The target is a DUF2622 domain-containing protein from Gammaproteobacteria.

Target sequence: MANYMVRVEIFKADSEEYADLHKALEALGLKRTVQGDNGVLRMPPGTYYGASSLGTYELREKVKTIAAPFSYPADPSVFVSESSDWSGWLRPA

Starting nanobody, numbered sequentially along the chain: QLQLVESGGGLVQAGGSMRLSCAASRNVDNFNLGWHRQAPGKQRELVAKIYKDRIRYADSVKGRFTISRDNTKNTVYLQMNSLKVEDTAVYYCAAADLRTGDIYWGQGTQVTVSS

Computed backbone of the complex, before any changes:
């Protein structure tokens, strides 16, 4: 089990599609928030954080599969980085 | 588990039409469904995909191919019109589970377009 930061860019999605993407990625354990010392903080747009038992390659492929129906005409861009530590200057969620 | 079974492939003359079907073994309403193809000596490529009411096509098939689905039969279709020799390939049905990110593939069906 490792923690990951995942950045996803999709193209020409409407608000319903963004909501569907967020819900699907949350089901995979990837949330748009992180737990700070004084409360829950919001990640920048298109940025997700969470734990997974998958490695970077397998997690990237699953995220790409989930995001694909919400991106047109370009395929989604997906970047996955394993995180051992994080620091942020983030707004309250 | 999800199983996918393609049917409808075969031999067709250039300019002709053919309809492929893919039957899923259970409900796929929340899956991204699609067709991919692999021509000899080439990598597998996306042909068309459908998720709810959103449909995407590869540029090479736009205007000639139509993807559709019948949720009551758990079936996705690919209507192929104005077929070209370049469309010759094994066509694969794919279903992506948006809850897990898992992808399921059918065994493929051969489409051969002769001139």

All structures here, and every judgment of whether an edit helps binding, are computed rather than measured.

The first mutant changes R to N at position 56, in the binder's CDR2, and its predicted grip on the target loosens. The arginine hydrogen-bonds to the backbone of target S71 and lies against Y72. Asparagine may be too short to do the same, but the mutant cannot be placed reliably, so we keep the starting design as the parent sequence.

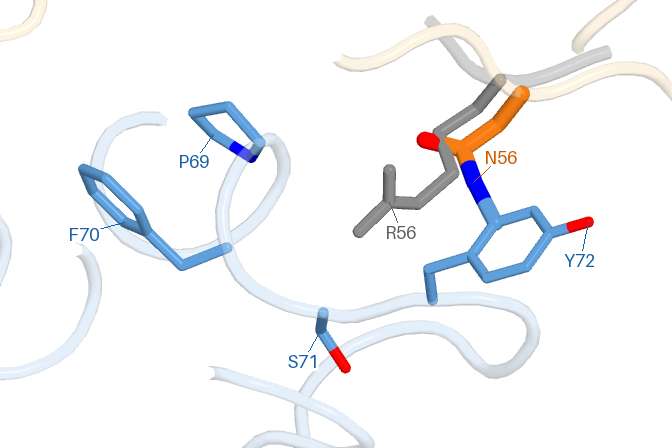
R to N at binder position 56, with the old side chain gray, the new one orange, and target P69, F70, S71 and Y72 blue. The close-ups each come from a single predicted structure, whose polar contacts are dashed; the discussion ignores those that don't recur across predictions.

With K to H at position 49 in CDR2 and L to M at position 98 in CDR3, predicted binding is far better than the parent sequence's. H49 trades a hydrogen bond to the backbone of target A68 for contact with P69, and binder I103 eases off target T65. M98 covers the same hydrophobic target residues as the leucine: I66, P69 and F70. Flexible methionine may fit them more closely, though neither edit can be credited alone. Both are carried forward.

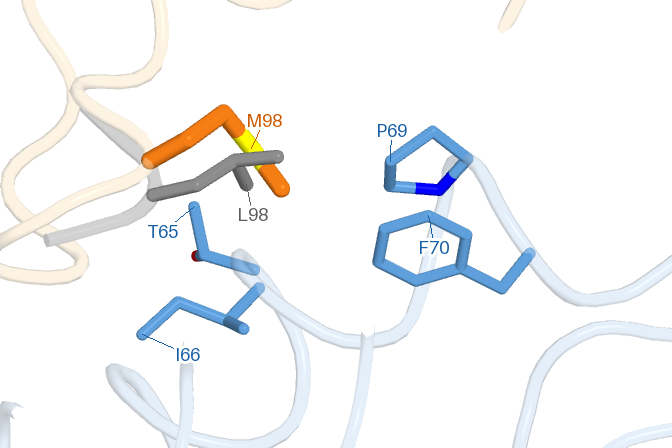
L to M at position 98, beside target T65, I66, P69 and F70.

In silico, N to F at position 32 in CDR1, together with R to F at position 56, should lower affinity. In the current parent sequence, R56 forms a salt bridge with target E17. F56 gives that up while touching target Y72 and P73, and F32 extends from target P69 to A68. The added ring contacts apparently cannot cover the losses, which include binder H49 on target P69, binder M98 on target F70, and a hydrogen bond from the binder's own K62 to target Y72.

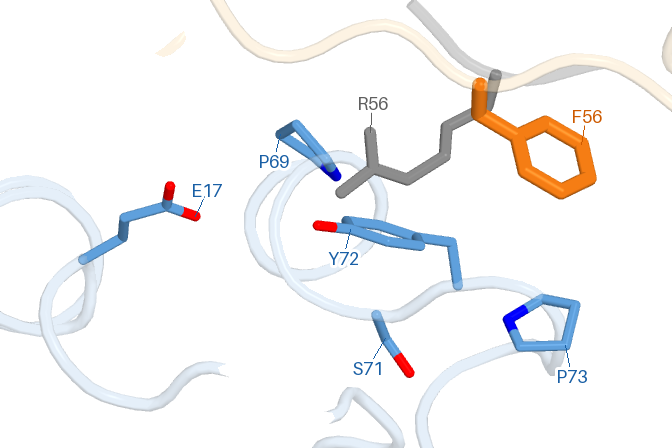
R to F at position 56, near target E17, Y72 and P73.

The form with Y to F at position 51 in CDR2 and R to W at position 56 is predicted to grip less tightly. F51 still rests on target P69 and F70, and W56 on Y72. The visible loss is the salt bridge to target E17, a plausible cause, although the missing tyrosine hydroxyl could also matter.

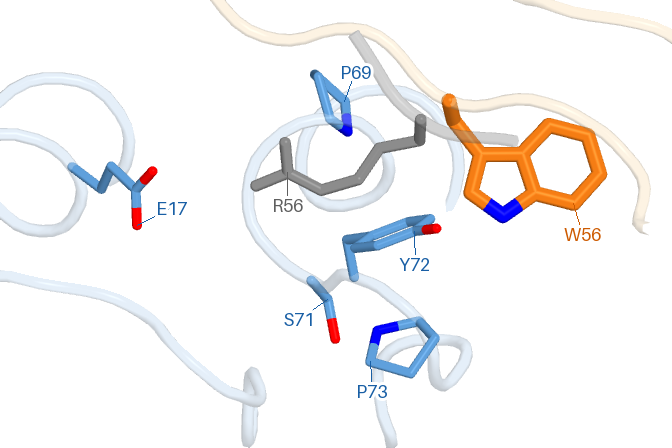
R to W at position 56, near target E17, Y72 and P73.

Against the parent sequence, the mutant with Y to V at position 51 and R to L at position 99 in CDR3 loses heavily on predicted affinity. Where the tyrosine ring covers target P69 and F70, the small valine finds no lasting contact. Position 99 only grazes the target, at A27 and L28 before and A24 and A27 after, so the lost ring is the likelier culprit.

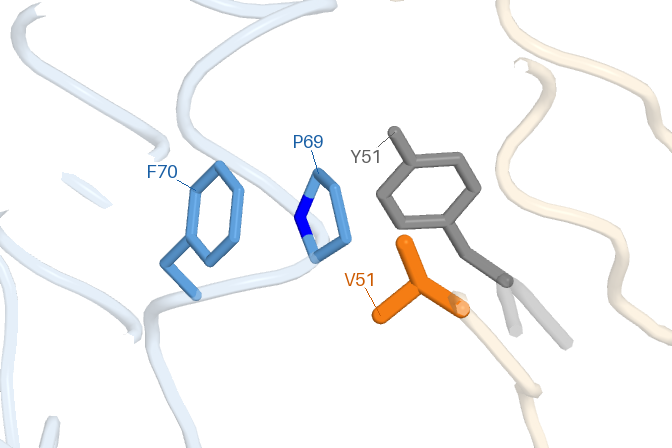
Y to V at position 51, with target P69 and F70.

For R to N at position 54 in CDR2 plus T to W at position 100 in CDR3, the computed verdict is greatly reduced binding. R54 pairs with target E17 and D20 and leans on E17 and F70. Neutral N54 instead hydrogen-bonds to target K12 and touches P69, while W100 stays peripheral. The whole binder shifts: its R56 swaps target E17 for D75, its H49 leaves P69, and its I103 regains T65. This suggests that R54 helps hold the binder in register.

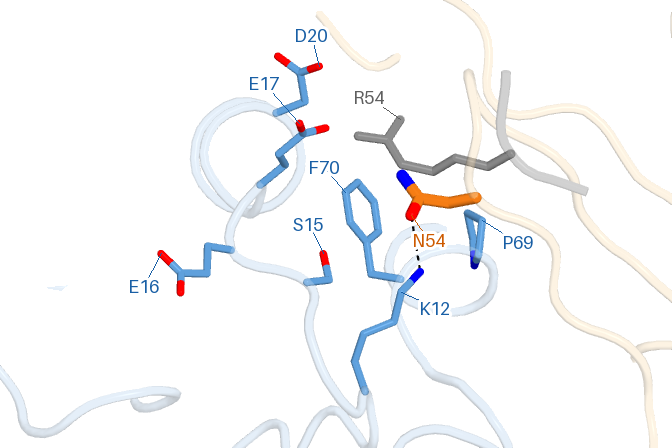
R to N at position 54, among target K12, E17, D20, P69 and F70.

When R to N at position 56 is made alone on the current parent sequence, the modelled grip loosens. N56 still touches target Y72, but the salt bridge to E17 goes, as does binder H49's contact with target P69. Touching Y72 seems to be only part of the arginine's job.

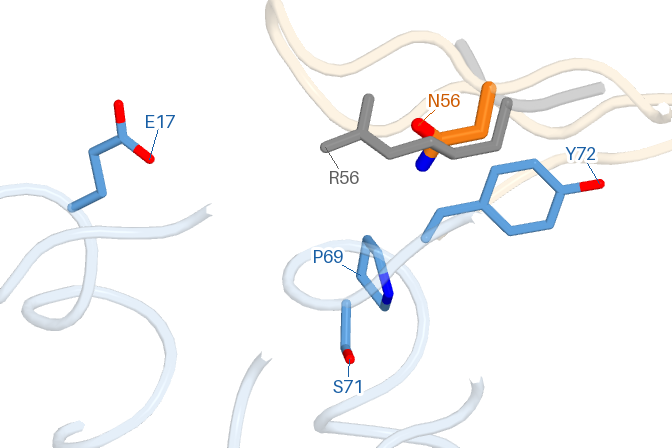
R to N at position 56, near target E17, P69, S71 and Y72.

With Y to W at position 51 and T to L at position 100, binding is expected to be worse than the parent sequence's. W51 keeps the contacts with target P69 and F70, and L100 skims target L28, K62 and I66 just as threonine does. The contacts do not explain this loss.

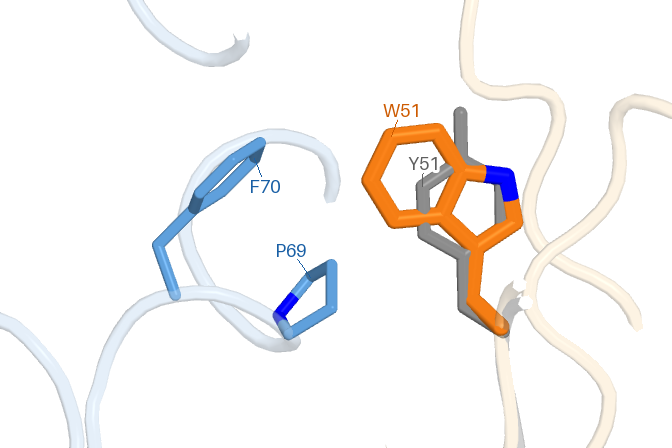
Y to W at position 51, with target P69 and F70.

In silico, N to A at position 32 combined with H to K at position 49 should raise affinity. A32 keeps the contact with target P69 using only a methyl group, a reasonable match for the nonpolar proline ring. The restored lysine leaves P69 and hydrogen-bonds to the backbone of target A68 and S71, and the backbone of binder Y57 gains a hydrogen bond to target Y72. These bonds may account for the gain, but the edits are not tested separately. Both enter the parent sequence.

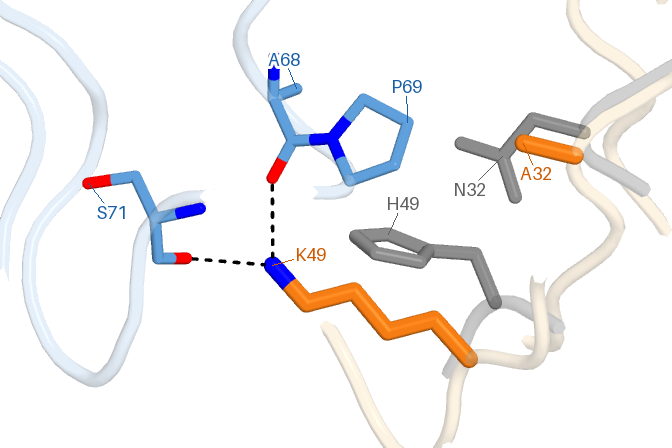
H to K at position 49 and N to A at position 32, with target A68, P69 and S71.

The form with I to L at position 103, in CDR3, is predicted to hold the target more tightly. The isoleucine only brushes target T65, whereas leucine settles against it. The two are the same size, so moving the branch one carbon outward probably improves the fit to this helix. The edit is kept.

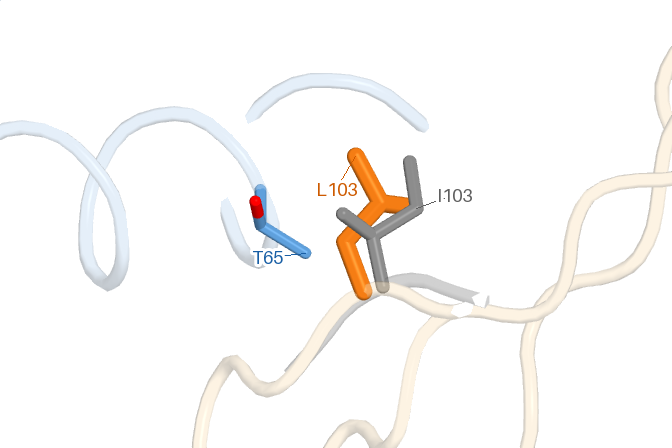
I to L at position 103, beside target T65.

Against this new parent sequence, R to S at position 56 loses on predicted affinity. Serine retains contact with target Y72 but has neither the charge nor the length to pair with E17. As a lone edit, it points fairly directly to the value of that salt bridge.

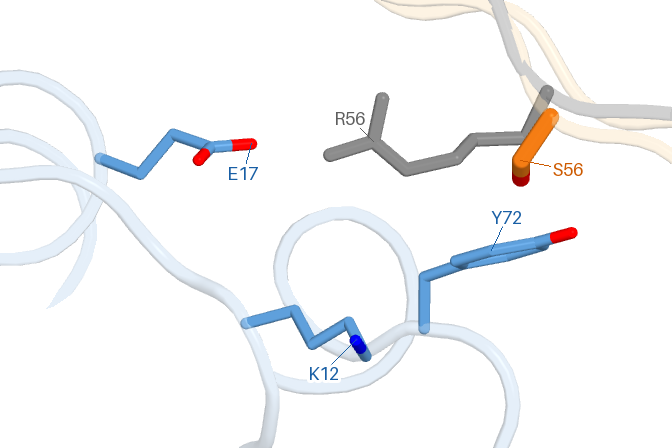
R to S at position 56, near target K12, E17 and Y72.

The computed verdict on M to R at position 98 is sharply reduced binding. Methionine sits on target I66, P69 and F70, a greasy surface where burying a charge should be costly. That remains an inference, since the mutant has no dependable bound arrangement to inspect.

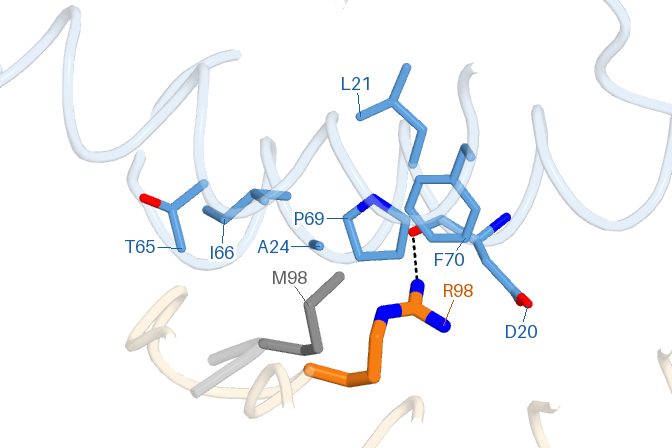
M to R at position 98, with target residues including I66, P69 and F70.

With A to G at position 32 and R to H at position 56, the predicted grip loosens considerably. Glycine lacks the methyl that meets target P69 and may make CDR1 more flexible, while H56 keeps target Y72 but loses E17. New contacts, from binder R54 to target F70 and from the binder's G101 backbone to target T65, evidently do not compensate.

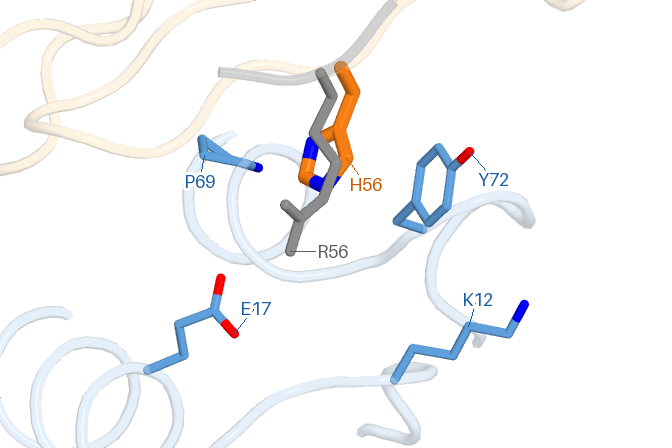
R to H at position 56, near target K12, E17, P69 and Y72.

For R to T at position 56 with D to Q at position 102 in CDR3, modelled binding is far worse than the parent sequence's. Each edit removes a salt bridge: T56 holds target Y72 without E17, and Q102 keeps only a hydrogen bond to target K62. Binder Y51 also slips off target P69, although binder K49 now touches that proline and the binder's D59 backbone bonds to target Y72. The losses may well add up.

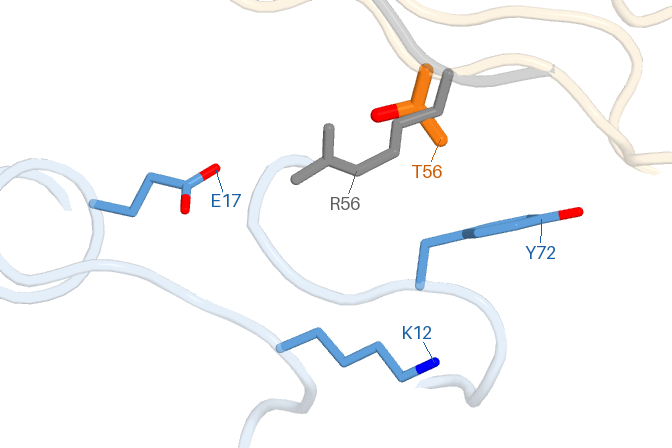
R to T at position 56, near target K12, E17 and Y72.

In silico, R to K at position 54 along with G to E at position 101 in CDR3 should lower affinity greatly. R54 by now engages the target's acidic D14, E16 and E17, and binder G101 lies just at the edge of target K62, T65 and I66. Lysine keeps the charge but lacks arginine's broad hydrogen-bonding head, and glutamate may crowd the CDR3 loop. With no trustworthy model of this complex, either could be responsible.

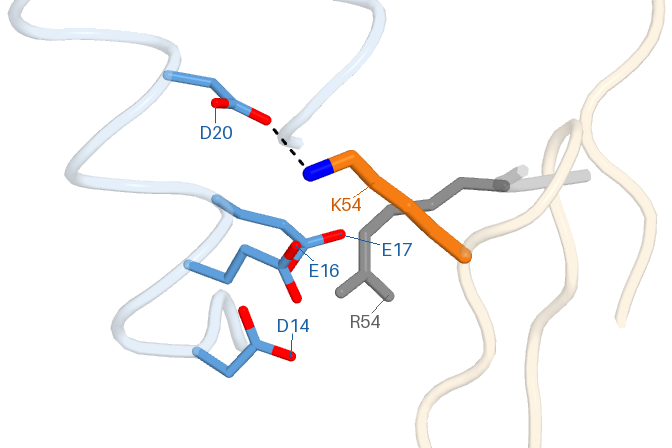
R to K at position 54, among target D14, E16, E17 and D20.

The form with Y to I at position 57 in CDR2 and D to T at position 102 is predicted to grip about as tightly as the parent sequence. Position 57 bonds to target Y72 through its backbone, which isoleucine preserves. T102 replaces the salt bridge to target K62 with a hydrogen bond, suggesting that the charge is dispensable, at least in this pairing. Neither edit is carried forward.

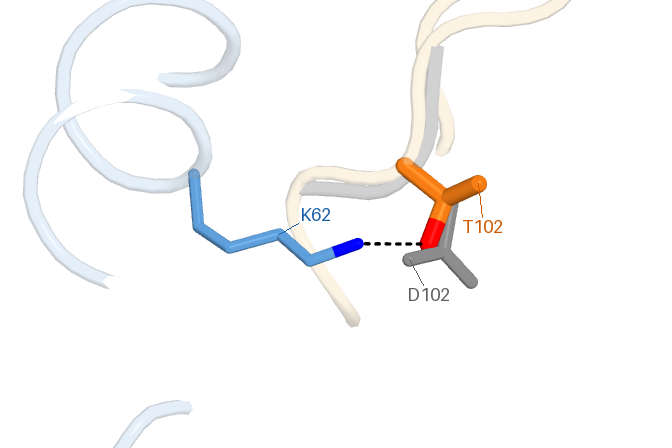
D to T at position 102, beside target K62.

Against the parent sequence, Y to L at position 51 loses on computed affinity. Leucine reaches the same target residues, P69 and F70, so the contacts alone give no reason. Perhaps a flat tyrosine ring matches those two rings better than a branched chain does.

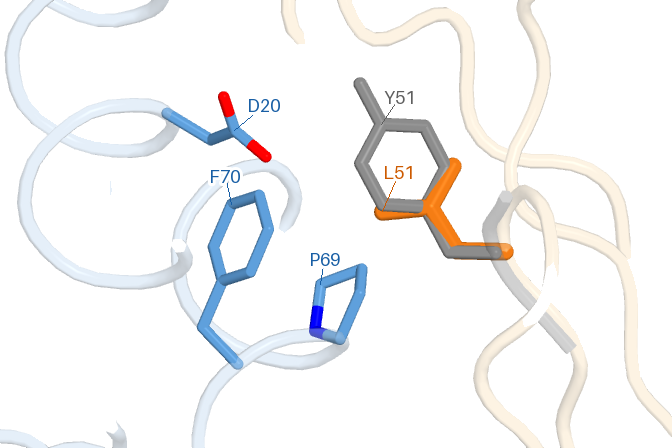
Y to L at position 51, with target D20, P69 and F70.

The best design overall is predicted to bind far better than the start, with a confidently modelled interface. It carries N to A at position 32, L to M at position 98 and I to L at position 103, with position 49 back at its original lysine.

Its sequence is: QLQLVESGGGLVQAGGSMRLSCAASRNVDNFALGWHRQAPGKQRELVAKIYKDRIRYADSVKGRFTISRDNTKNTVYLQMNSLKVEDTAVYYCAAADMRTGDLYWGQGTQVTVSS

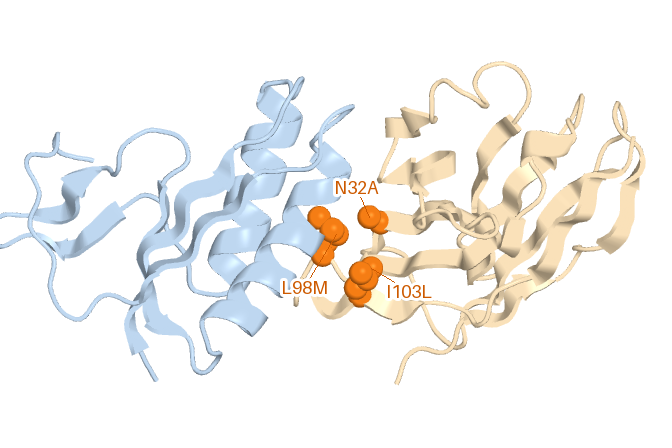
The final complex, with the target pale blue, the binder pale orange, and side chains that differ from the start as orange spheres.

The predictions favor a binder that covers the target's T65, I66, P69 and F70 with well-fitted, largely nonpolar side chains: methionine at 98, leucine at 103, alanine at 32 and tyrosine at 51. Beside that patch, they favor positive charge facing the target's acidic residues, with binder R54 on D14, E16 and E17, binder R56 on E17, and the unvaried binder K52 on D20. Binder K49 ties down the target backbone at A68 and S71, while target Y72 is held by the binder's R56, framework L46 and backbone at 57. A polar partner for target K62 appears sufficient at binder position 102.

They argue against replacing either arginine at 54 or 56, putting a charge at 98, or exchanging the tyrosine at 51, especially for something as small as valine. Glycine at 32 and bulkier residues at 100 or 101 also look unpromising, though these, like the edits at 54 and the valine at 51, appear only in paired mutants. What the predictions reward is modest adjustment of nonpolar shape with the salt bridges to the acidic patch left intact.